Client: The target is an HNH endonuclease: MKSVIGVYLDNSDFFYHRARFLDAIEMIESGFKEYRLAHDDLEALQGNSVFTLQAKALCKSRIDIASKKIERGMSWLRTAEINMGQWYGENLENKRTFVNVENLKDY

The starting nanobody, numbered sequentially along its chain, is: QVQLVESGGGLVQAGGSLRLSCTASGYTLSRFIVAWYRQAPGKERELVAAILSDSATLYADSVKGRFTISRDNTKNTVSLQMDSLKPEDTAVYYCNAARYNPETNEYEDFWGQGTQVTVSS

Here is the predicted structure of the unmutated complex.
């Protein structure tokens, strides 16, 4: 009884933490997409009218929100890596930094 | 050649409503800042409302609470719902679409031909 339950619970823990890892990746990707959209809008805004300055302020706020979303996602990713142990440890940290740069170029 | 087409203008009584639409041919509006401008006879063109690429909106003080800008990317359309119209809203309304293209490092800025809105007393 315990050994069967223990094996099933181990698989459940793995699938649970894998889901959290995938959720973190999605959050990071969404954050970079939002960052890029806000950055491109900011670059498109020209001039110094009151309206333009208000629009620029909104874009800067969107950039800040996106940056915080990415940071939260990276924190969740690190937590999920630790909980999945050896399988996702050192290699995911190294690839995560490189992959983020590559993925953003397509947005 | 890329063109923006405005539609939905016309004559309406004060207190009435109109819905303007701006549709692009030859490209998608999803990454553009889209704005409505208006120009009354003898006046300078003024910004009325804008919608950013994430659908955040901005309005001129004179139209807040009465006008609503919206984006429908599935129809490649930006609309301006104009409620509680006043005679001072009479103008030619223009659609403008602008974006920064990071691939070409160029600004893209397109204008429609304009649609007349006339609000009678």
């Amino acid at each position: 009884m315990k050994s069967v339950i223990g094996v099933y619970l181990d698989n459940s823990d793995f699938f649970y933490h894998r889901a959290r890892f995938l959720d973190a990746i999605e959050m990071i990707e969404s954050g970079f997409k939002e960052y890029r959209l806000a950055h491109d809008d900011l670059e498109a805004l020209q001039g110094n009218s009151v309206f333009t300055l208000q629009a620029k302020a909104l874009c800067k706020s969107r950039i800040d929100i996106a940056s915080k979303k990415i940071e939260r996602g990276m924190s969740w990713l690190r937590t999920a890596e630790i909980n999945m142990g050896q399988w996702y440890g050192e290699n995911l940290e190294n690839k995560r930094t490189f992959v983020n740069v590559e993925n953003l170029k397509d947005y | 050649q890329v063109q923006l087409v405005e539609s939905g203008g016309g004559l309406v009584q004060a207190g009435g409503s109109l819905r303007l639409s701006c549709t692009a041919s030859g490209y998608t509006l999803s990454r553009f800042i889209v704005a409505w401008y208006r120009q009354a006879p003898g006046k300078e063109r003024e910004l009325v409302a804008a919608i950013l690429s994430d659908s955040a909106t901005l309005y001129a003080d004179s139209v807040k609470g009465r006008f609503t800008i919206s984006r429908d990317n599935t129809k490649n359309t930006v609309s301006l719902q104009m409620d509680s119209l006043k005679p001072e809203d009479t103008a030619v309304y223009y659609c403008n679409a602008a974006r920064y293209n990071p691939e070409t490092n160029e600004y893209e800025d397109f204008w429609g031909q304009g649609t007349q809105v006339t609000v009678s007393s």

Consultant: The structures and binding effects here may be plausible, but all are computed rather than measured.

Client: Take p.Ile33Leu, in the binder's CDR1, where isoleucine rests against target Asp41 and Leu45. Does this variant retain, exceed or fall short of the starting design's binding?

Consultant: It is predicted to fall short, and no reliable bound structure emerges. Leucine is the same size but branches farther from the backbone, so shape probably matters here.

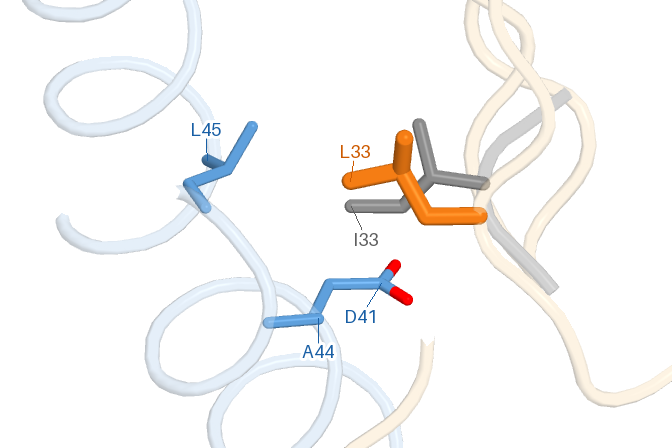
The p.Ile33Leu swap beside target Asp41, Ala44 and Leu45, with the old side chain gray, the new one orange and target residues blue. Each close-up shows one of several predicted models, with close polar atoms joined by dashes; the text counts only contacts that most of the models share.

Client: In CDR3, Pro102 only grazes target Asp40. How would you characterise the impact of p.Pro102Glu on the bound state?

Consultant: The modelled bound state is destabilised, and its geometry is uncertain. A negative charge so near Asp40 may be repelled.

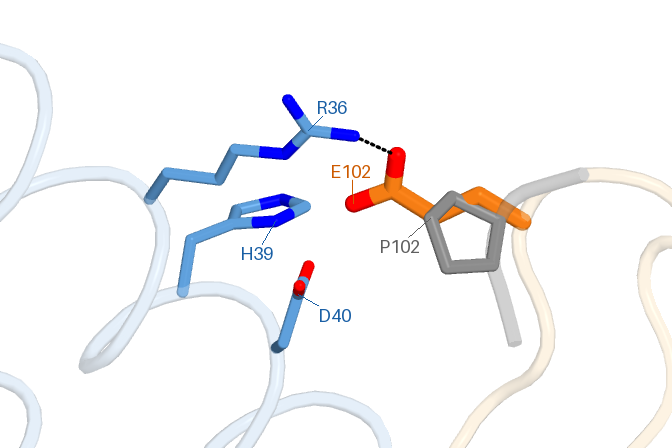
The p.Pro102Glu swap with target Arg36, His39 and Asp40.

Client: Ser53, in CDR2, hydrogen-bonds to target Asp41 and Arg62, with its backbone also bonding to Asp41. Predict the outcome of p.Ser53Pro on complex formation.

Consultant: Complex formation is predicted to be disfavoured, with no dependable placement. Proline has neither a hydroxyl nor a backbone NH, so it probably cannot sustain those bonds.

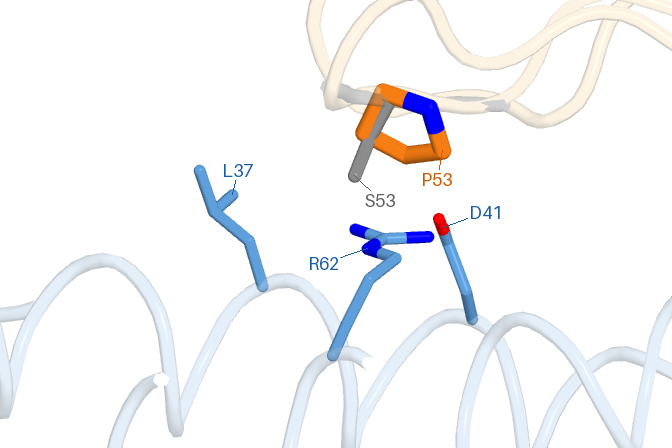
The p.Ser53Pro variant laid onto the earlier pose, with target Leu37, Asp41 and Arg62.

Client: Ala50, also in CDR2, sits against target Phe51. How does p.Ala50Trp compare with the running best, still the starting design?

Consultant: Its predicted binding falls short, and the pose is unresolved. Tryptophan may be too large for a space that a methyl group already bridges.

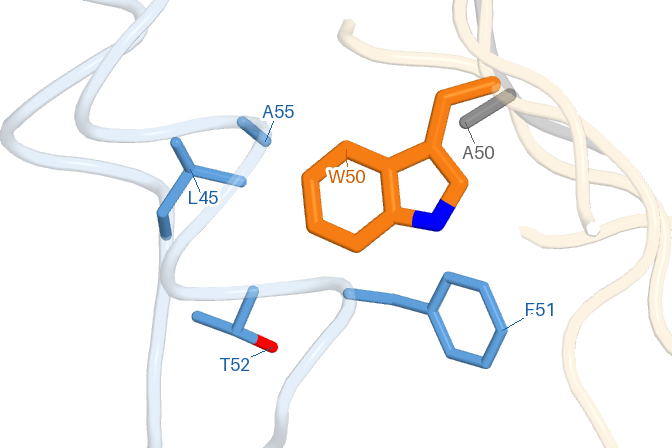
The p.Ala50Trp swap with target Leu45, Phe51, Thr52 and Ala55.

Client: What does p.Leu52Tyr/p.Tyr100Ile do to the bound state? Leu52 in CDR2 brushes target Asp41, Ala55, Leu58, Cys59 and Arg62, while Tyr100 in CDR3 lies on target Glu43 and Ala44.

Consultant: The bound state is predicted to be destabilised, with no trustworthy structure. Crowding at 52 or lost ring packing at 100 could be responsible, but this variant cannot separate them.

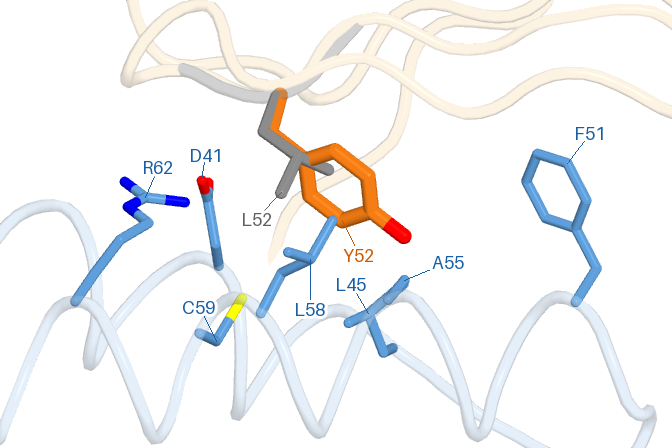
The p.Leu52Tyr swap laid onto the earlier pose, with target residues including Asp41, Ala55, Leu58 and Arg62.

Client: Ala98, in CDR3, has no lasting contact with the target. What do you predict for p.Ala98Phe?

Consultant: Complex formation is predicted to be favoured, so this becomes the running best. The ring settles on target Ala44 and Leu45, probably covering nonpolar surface that alanine cannot reach. Elsewhere, binder Leu52 now packs against target Leu58, and binder Tyr107 gains a hydrogen bond to target Glu43.

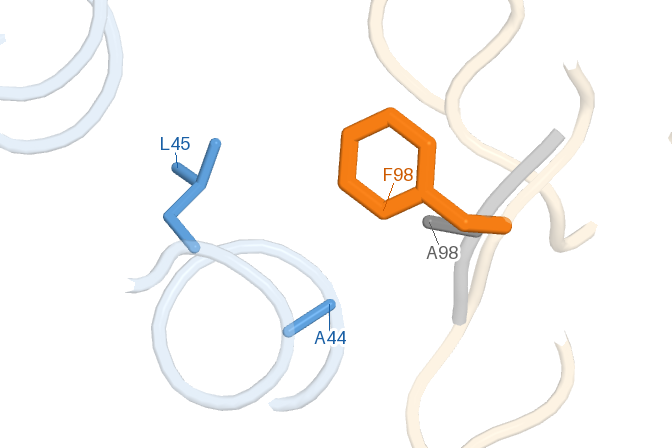
The p.Ala98Phe swap with target Ala44 and Leu45.

Client: Glu103, in CDR3, also makes no consistent contact. Determine whether p.Glu103Asp retains, exceeds or falls short of the binding of the running best.

Consultant: It is predicted to retain it, and is not carried forward. Aspartate finds no steady partner either, which would explain the lack of change.

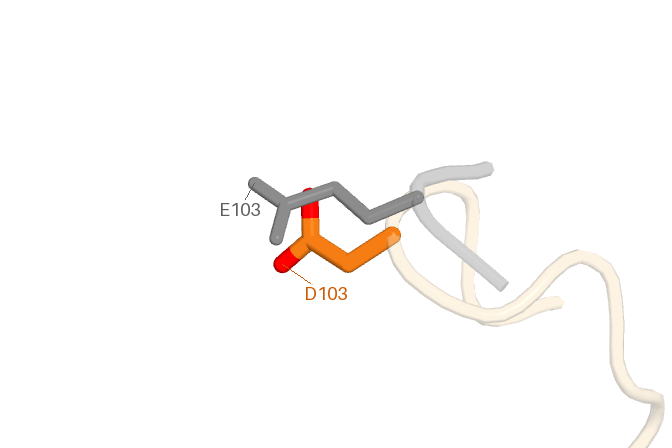
The p.Glu103Asp swap, with no target residue close enough to draw.

Client: In the running best, Pro102 leans on target Asp40 and Glu103 remains unpaired. How would you characterise the impact of p.Pro102Ser/p.Glu103Asp?

Consultant: The computed bound state is stabilised, and both swaps are kept. Ser102 hydrogen-bonds to target Arg36 and Asp40, and Asp103 forms a salt bridge with Arg36. Binder Tyr100 gains contact with target Asp40, while binder Tyr107 leaves target Ala44. Since Asp103 alone makes little difference, the serine seems necessary, either for its own bonds or because removing proline lets the loop adjust.

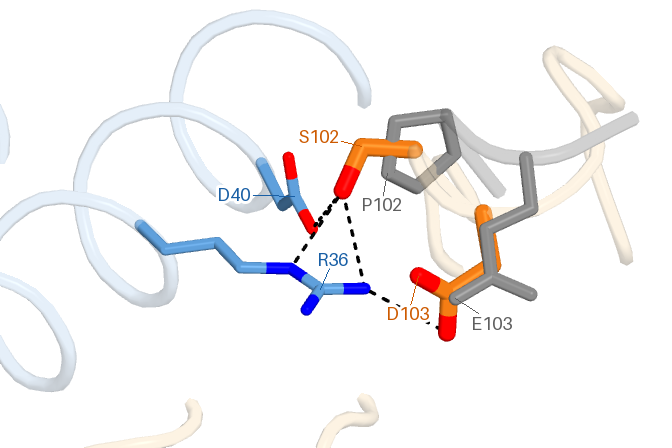
The p.Pro102Ser/p.Glu103Asp swaps with target Arg36 and Asp40.

Client: With Asp103 now salt-bridged to target Arg36, predict the outcome of p.Asp103Phe.

Consultant: It is predicted to leave complex formation essentially unaffected, so Asp103 stays. The ring lies against Arg36 instead. Either that packing compensates for the salt bridge, or this position contributes little.

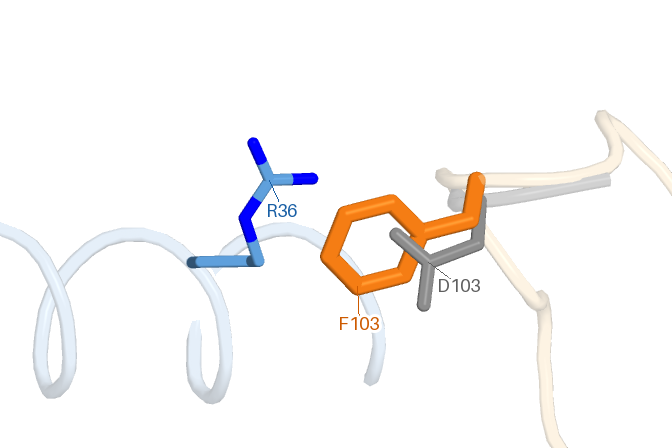
The p.Asp103Phe swap with target Arg36.

Client: Binder Leu52 touches target Leu58. Where does p.Leu52Phe stand against the running best?

Consultant: Its predicted binding falls far short. The ring reaches target Asp41, Ala55, Leu58 and Cys59, but the binder's own Leu58 loses contact with target Leu58. The extra bulk may wedge the surfaces apart, which would also fit the earlier variant carrying tyrosine here. Touching more residues need not mean fitting better.

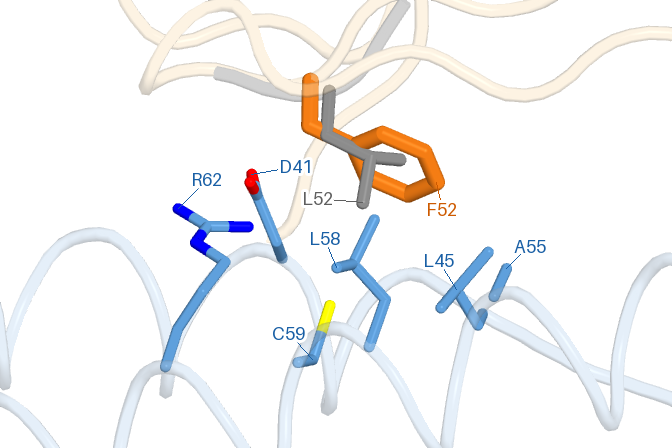
The p.Leu52Phe swap with target Asp41, Leu45, Ala55, Leu58, Cys59 and Arg62.

Client: Phe98 covers target Ala44 and Leu45. How does p.Phe98Tyr affect the bound state?

Consultant: The modelled bound state is destabilised. Tyrosine covers the same residues, though binder Arg31 loses its packing against target Leu37. The added hydroxyl may be poorly accommodated on this nonpolar patch, nudging the binder aside.

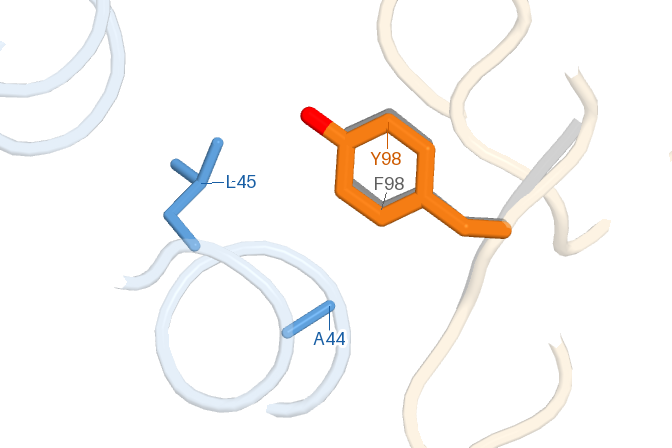
The p.Phe98Tyr swap with target Ala44 and Leu45.

Client: Back at Ile33, against target Asp41 and Leu45, what is the outlook for p.Ile33Ser?

Consultant: Complex formation is predicted to be strongly disfavoured, and no convincing pose appears. Small, polar serine probably leaves Leu45 poorly covered. Taken with the leucine variant, this suggests a need for both nonpolar bulk and isoleucine's shape.

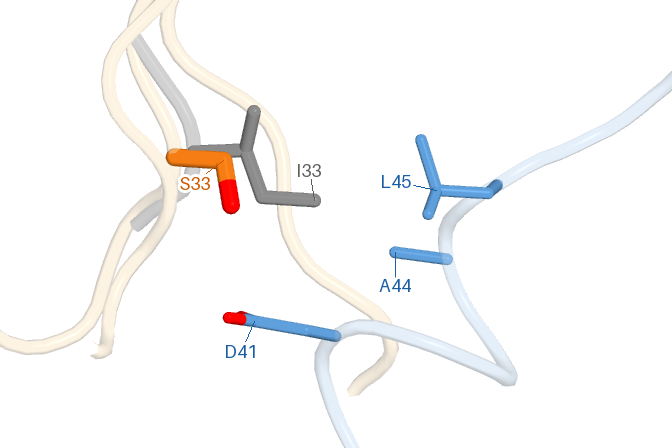
The p.Ile33Ser variant laid onto the earlier pose, with target Asp41, Ala44 and Leu45.

Client: Ser53 still bonds to target Asp41 and Arg62. Does p.Ser53Lys retain, exceed or fall short of the running best's binding?

Consultant: It is predicted to fall well short, with no settled arrangement. Lysine could in principle pair with Asp41, but it is long, brings positive charge near Arg62, and probably cannot reproduce serine's short-range bonds.

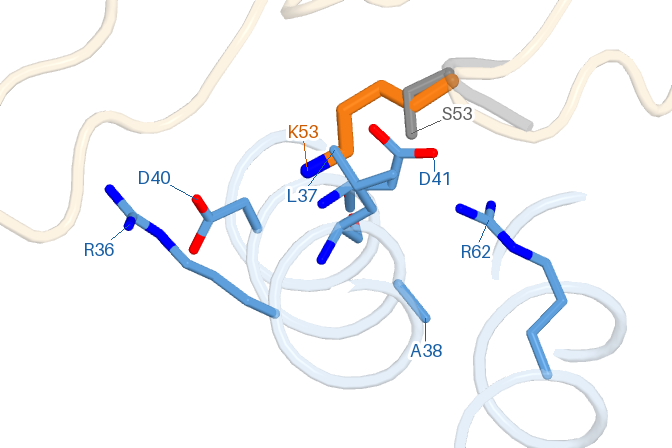
The p.Ser53Lys variant laid onto the earlier pose, with target residues including Asp40, Asp41 and Arg62.

Client: The binder's Leu58, beside the CDR2 loop's far end, contacts target Phe51, Gln54, Ala55 and Leu58. Characterise the impact of p.Leu58Ile.

Consultant: The predicted bound state is practically unaltered, and leucine stays. Isoleucine meets the same residues, so this stretch of target helix seems less particular about branching than the site facing binder position 33.

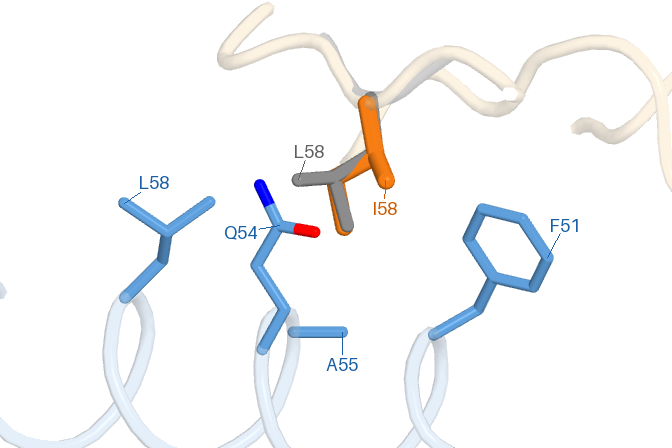
The p.Leu58Ile swap with target Phe51, Gln54, Ala55 and Leu58.

Client: Tyr100 spans target Asp40, Glu43 and Ala44. Predict the outcome of p.Tyr100Arg.

Consultant: Complex formation is predicted to be disfavoured. Arginine keeps Glu43 and Ala44 but loses Asp40, and forms no salt bridge despite the acidic surroundings. Binder Tyr107 also gives up its packing and hydrogen bond with Glu43, regaining Ala44. A broad ring appears to suit this spot better than a complementary charge.

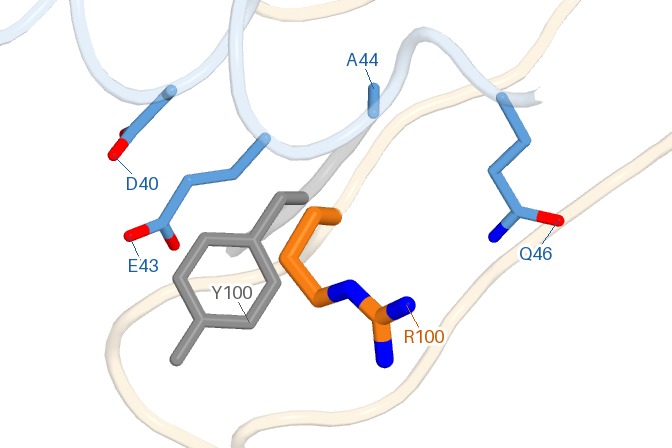
The p.Tyr100Arg swap with target Asp40, Glu43, Ala44 and Gln46.

Client: How does p.Ser53Val, at the serine linking target Asp41 and Arg62, compare with the running best?

Consultant: Its expected binding falls far short, again without a credible pose. Valine is fairly small and keeps the backbone NH, but puts a nonpolar branch between charged residues. Proline, lysine and valine all lack serine's hydroxyl, which points to that small polar group as the likely requirement.

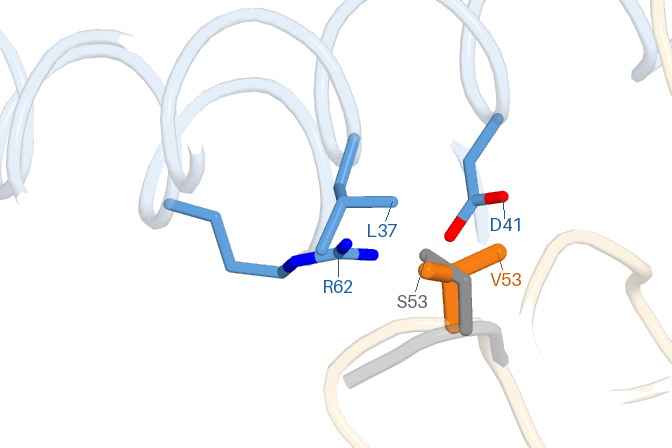
The p.Ser53Val variant laid onto the earlier pose, with target Leu37, Asp41 and Arg62.

Client: Ala56, in CDR2, just skims target Leu58. What impact does p.Ala56Ser have on the bound state?

Consultant: The bound state is predicted to be stabilised, making this the running best. Serine lightly touches target Leu58 and now Arg62, with no clear hydrogen bond. Such faint contacts do not explain the gain.

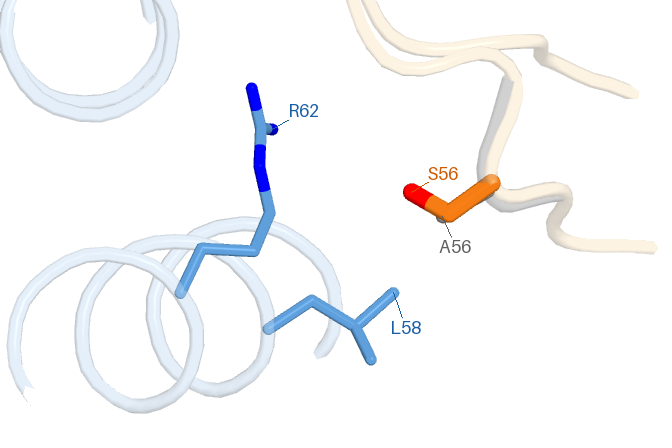
The p.Ala56Ser swap with target Leu58 and Arg62.

Client: Tyr107, in CDR3, lies against target Glu43 and hydrogen-bonds to it. What do you predict for p.Tyr107His?

Consultant: Complex formation is predicted to be about the same, so tyrosine stays. Histidine still rests on Glu43 but bonds to target Gln46 instead. One polar ring seems able to stand in for the other.

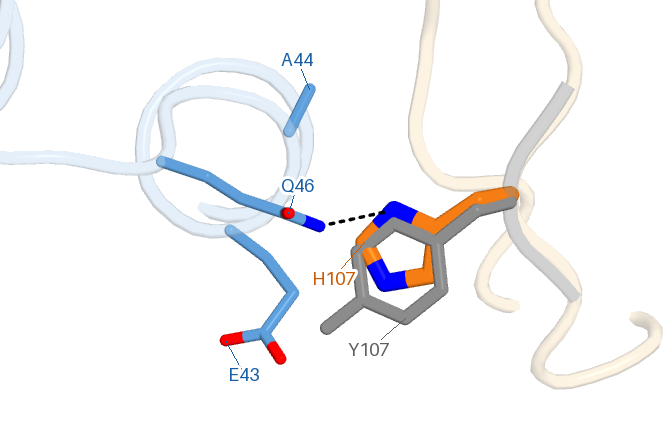
The p.Tyr107His swap with target Glu43, Ala44 and Gln46.

Client: Ser30, in CDR1, has no stable contact with the target. Determine whether p.Ser30Glu retains, exceeds or falls short of the running best's binding.

Consultant: It is predicted to retain it, and is not adopted. Glutamate also stays clear of the target, so its charge presumably has little to act on.

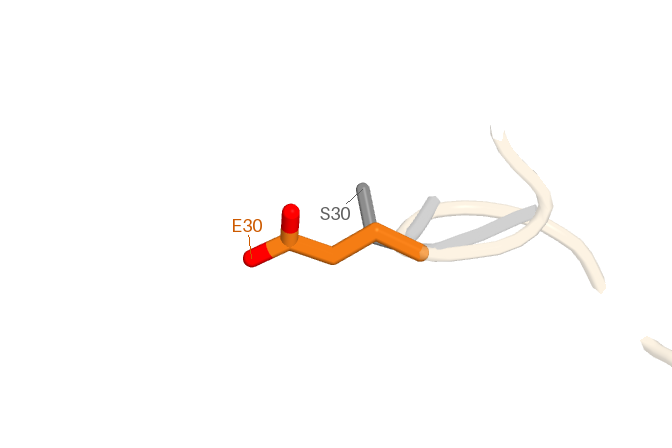
The p.Ser30Glu swap, with no target residue near enough to show.

Client: Which design is best overall?

Consultant: The one carrying p.Ala56Ser/p.Ala98Phe/p.Pro102Ser/p.Glu103Asp. Its predicted binding is far better than the starting design's, although the modelled interface is only moderately certain. Its sequence is: QVQLVESGGGLVQAGGSLRLSCTASGYTLSRFIVAWYRQAPGKERELVAAILSDSSTLYADSVKGRFTISRDNTKNTVSLQMDSLKPEDTAVYYCNAFRYNSDTNEYEDFWGQGTQVTVSS

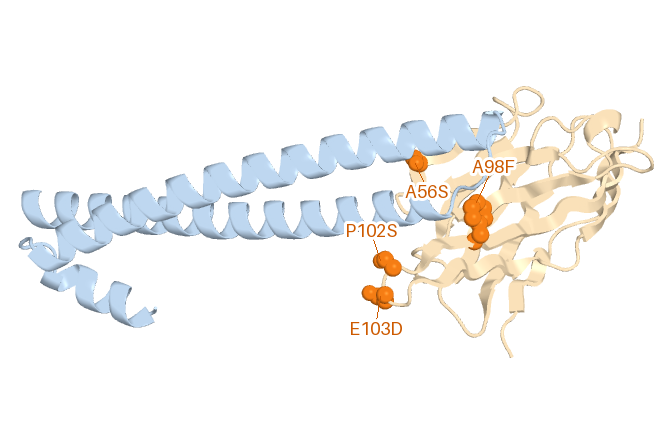
The whole final complex, with the target pale blue, the binder pale orange and side chains that differ from the start as orange spheres.

Client: What does this target want from a binder?

Consultant: The predictions favour closely fitted nonpolar side chains on its helical face. Binder Ile33 and Phe98 cover target Leu45, with the ring extending over Ala44. Binder Ala50 and framework Leu47 meet target Phe51, while binder Leu52 and Leu58 meet target Leu58. Position 50 seems to need a small residue and 52 a medium aliphatic one, whereas 58 accepts leucine or isoleucine.

Against the charged residues, the predictions favour small polar groups. Binder Ser53 bonds to target Asp41 and Arg62, next to a salt bridge from binder Asp54 to Arg62. Binder Ser102, introduced together with Asp103, bonds to target Arg36 and Asp40. Tyrosine is preferred at binder position 100, across target Asp40, Glu43 and Ala44, and serine at 56 for unclear reasons. Binder positions 30, 103 and 107 tolerate the alternatives tried.

The predictions argue against replacing the binder's Ile33 or Ser53, putting large rings at 50 or 52, or adding a hydroxyl to Phe98. They also discourage glutamate at 102 and arginine at 100, where even a charge opposite to the target's does not make up for the lost fit.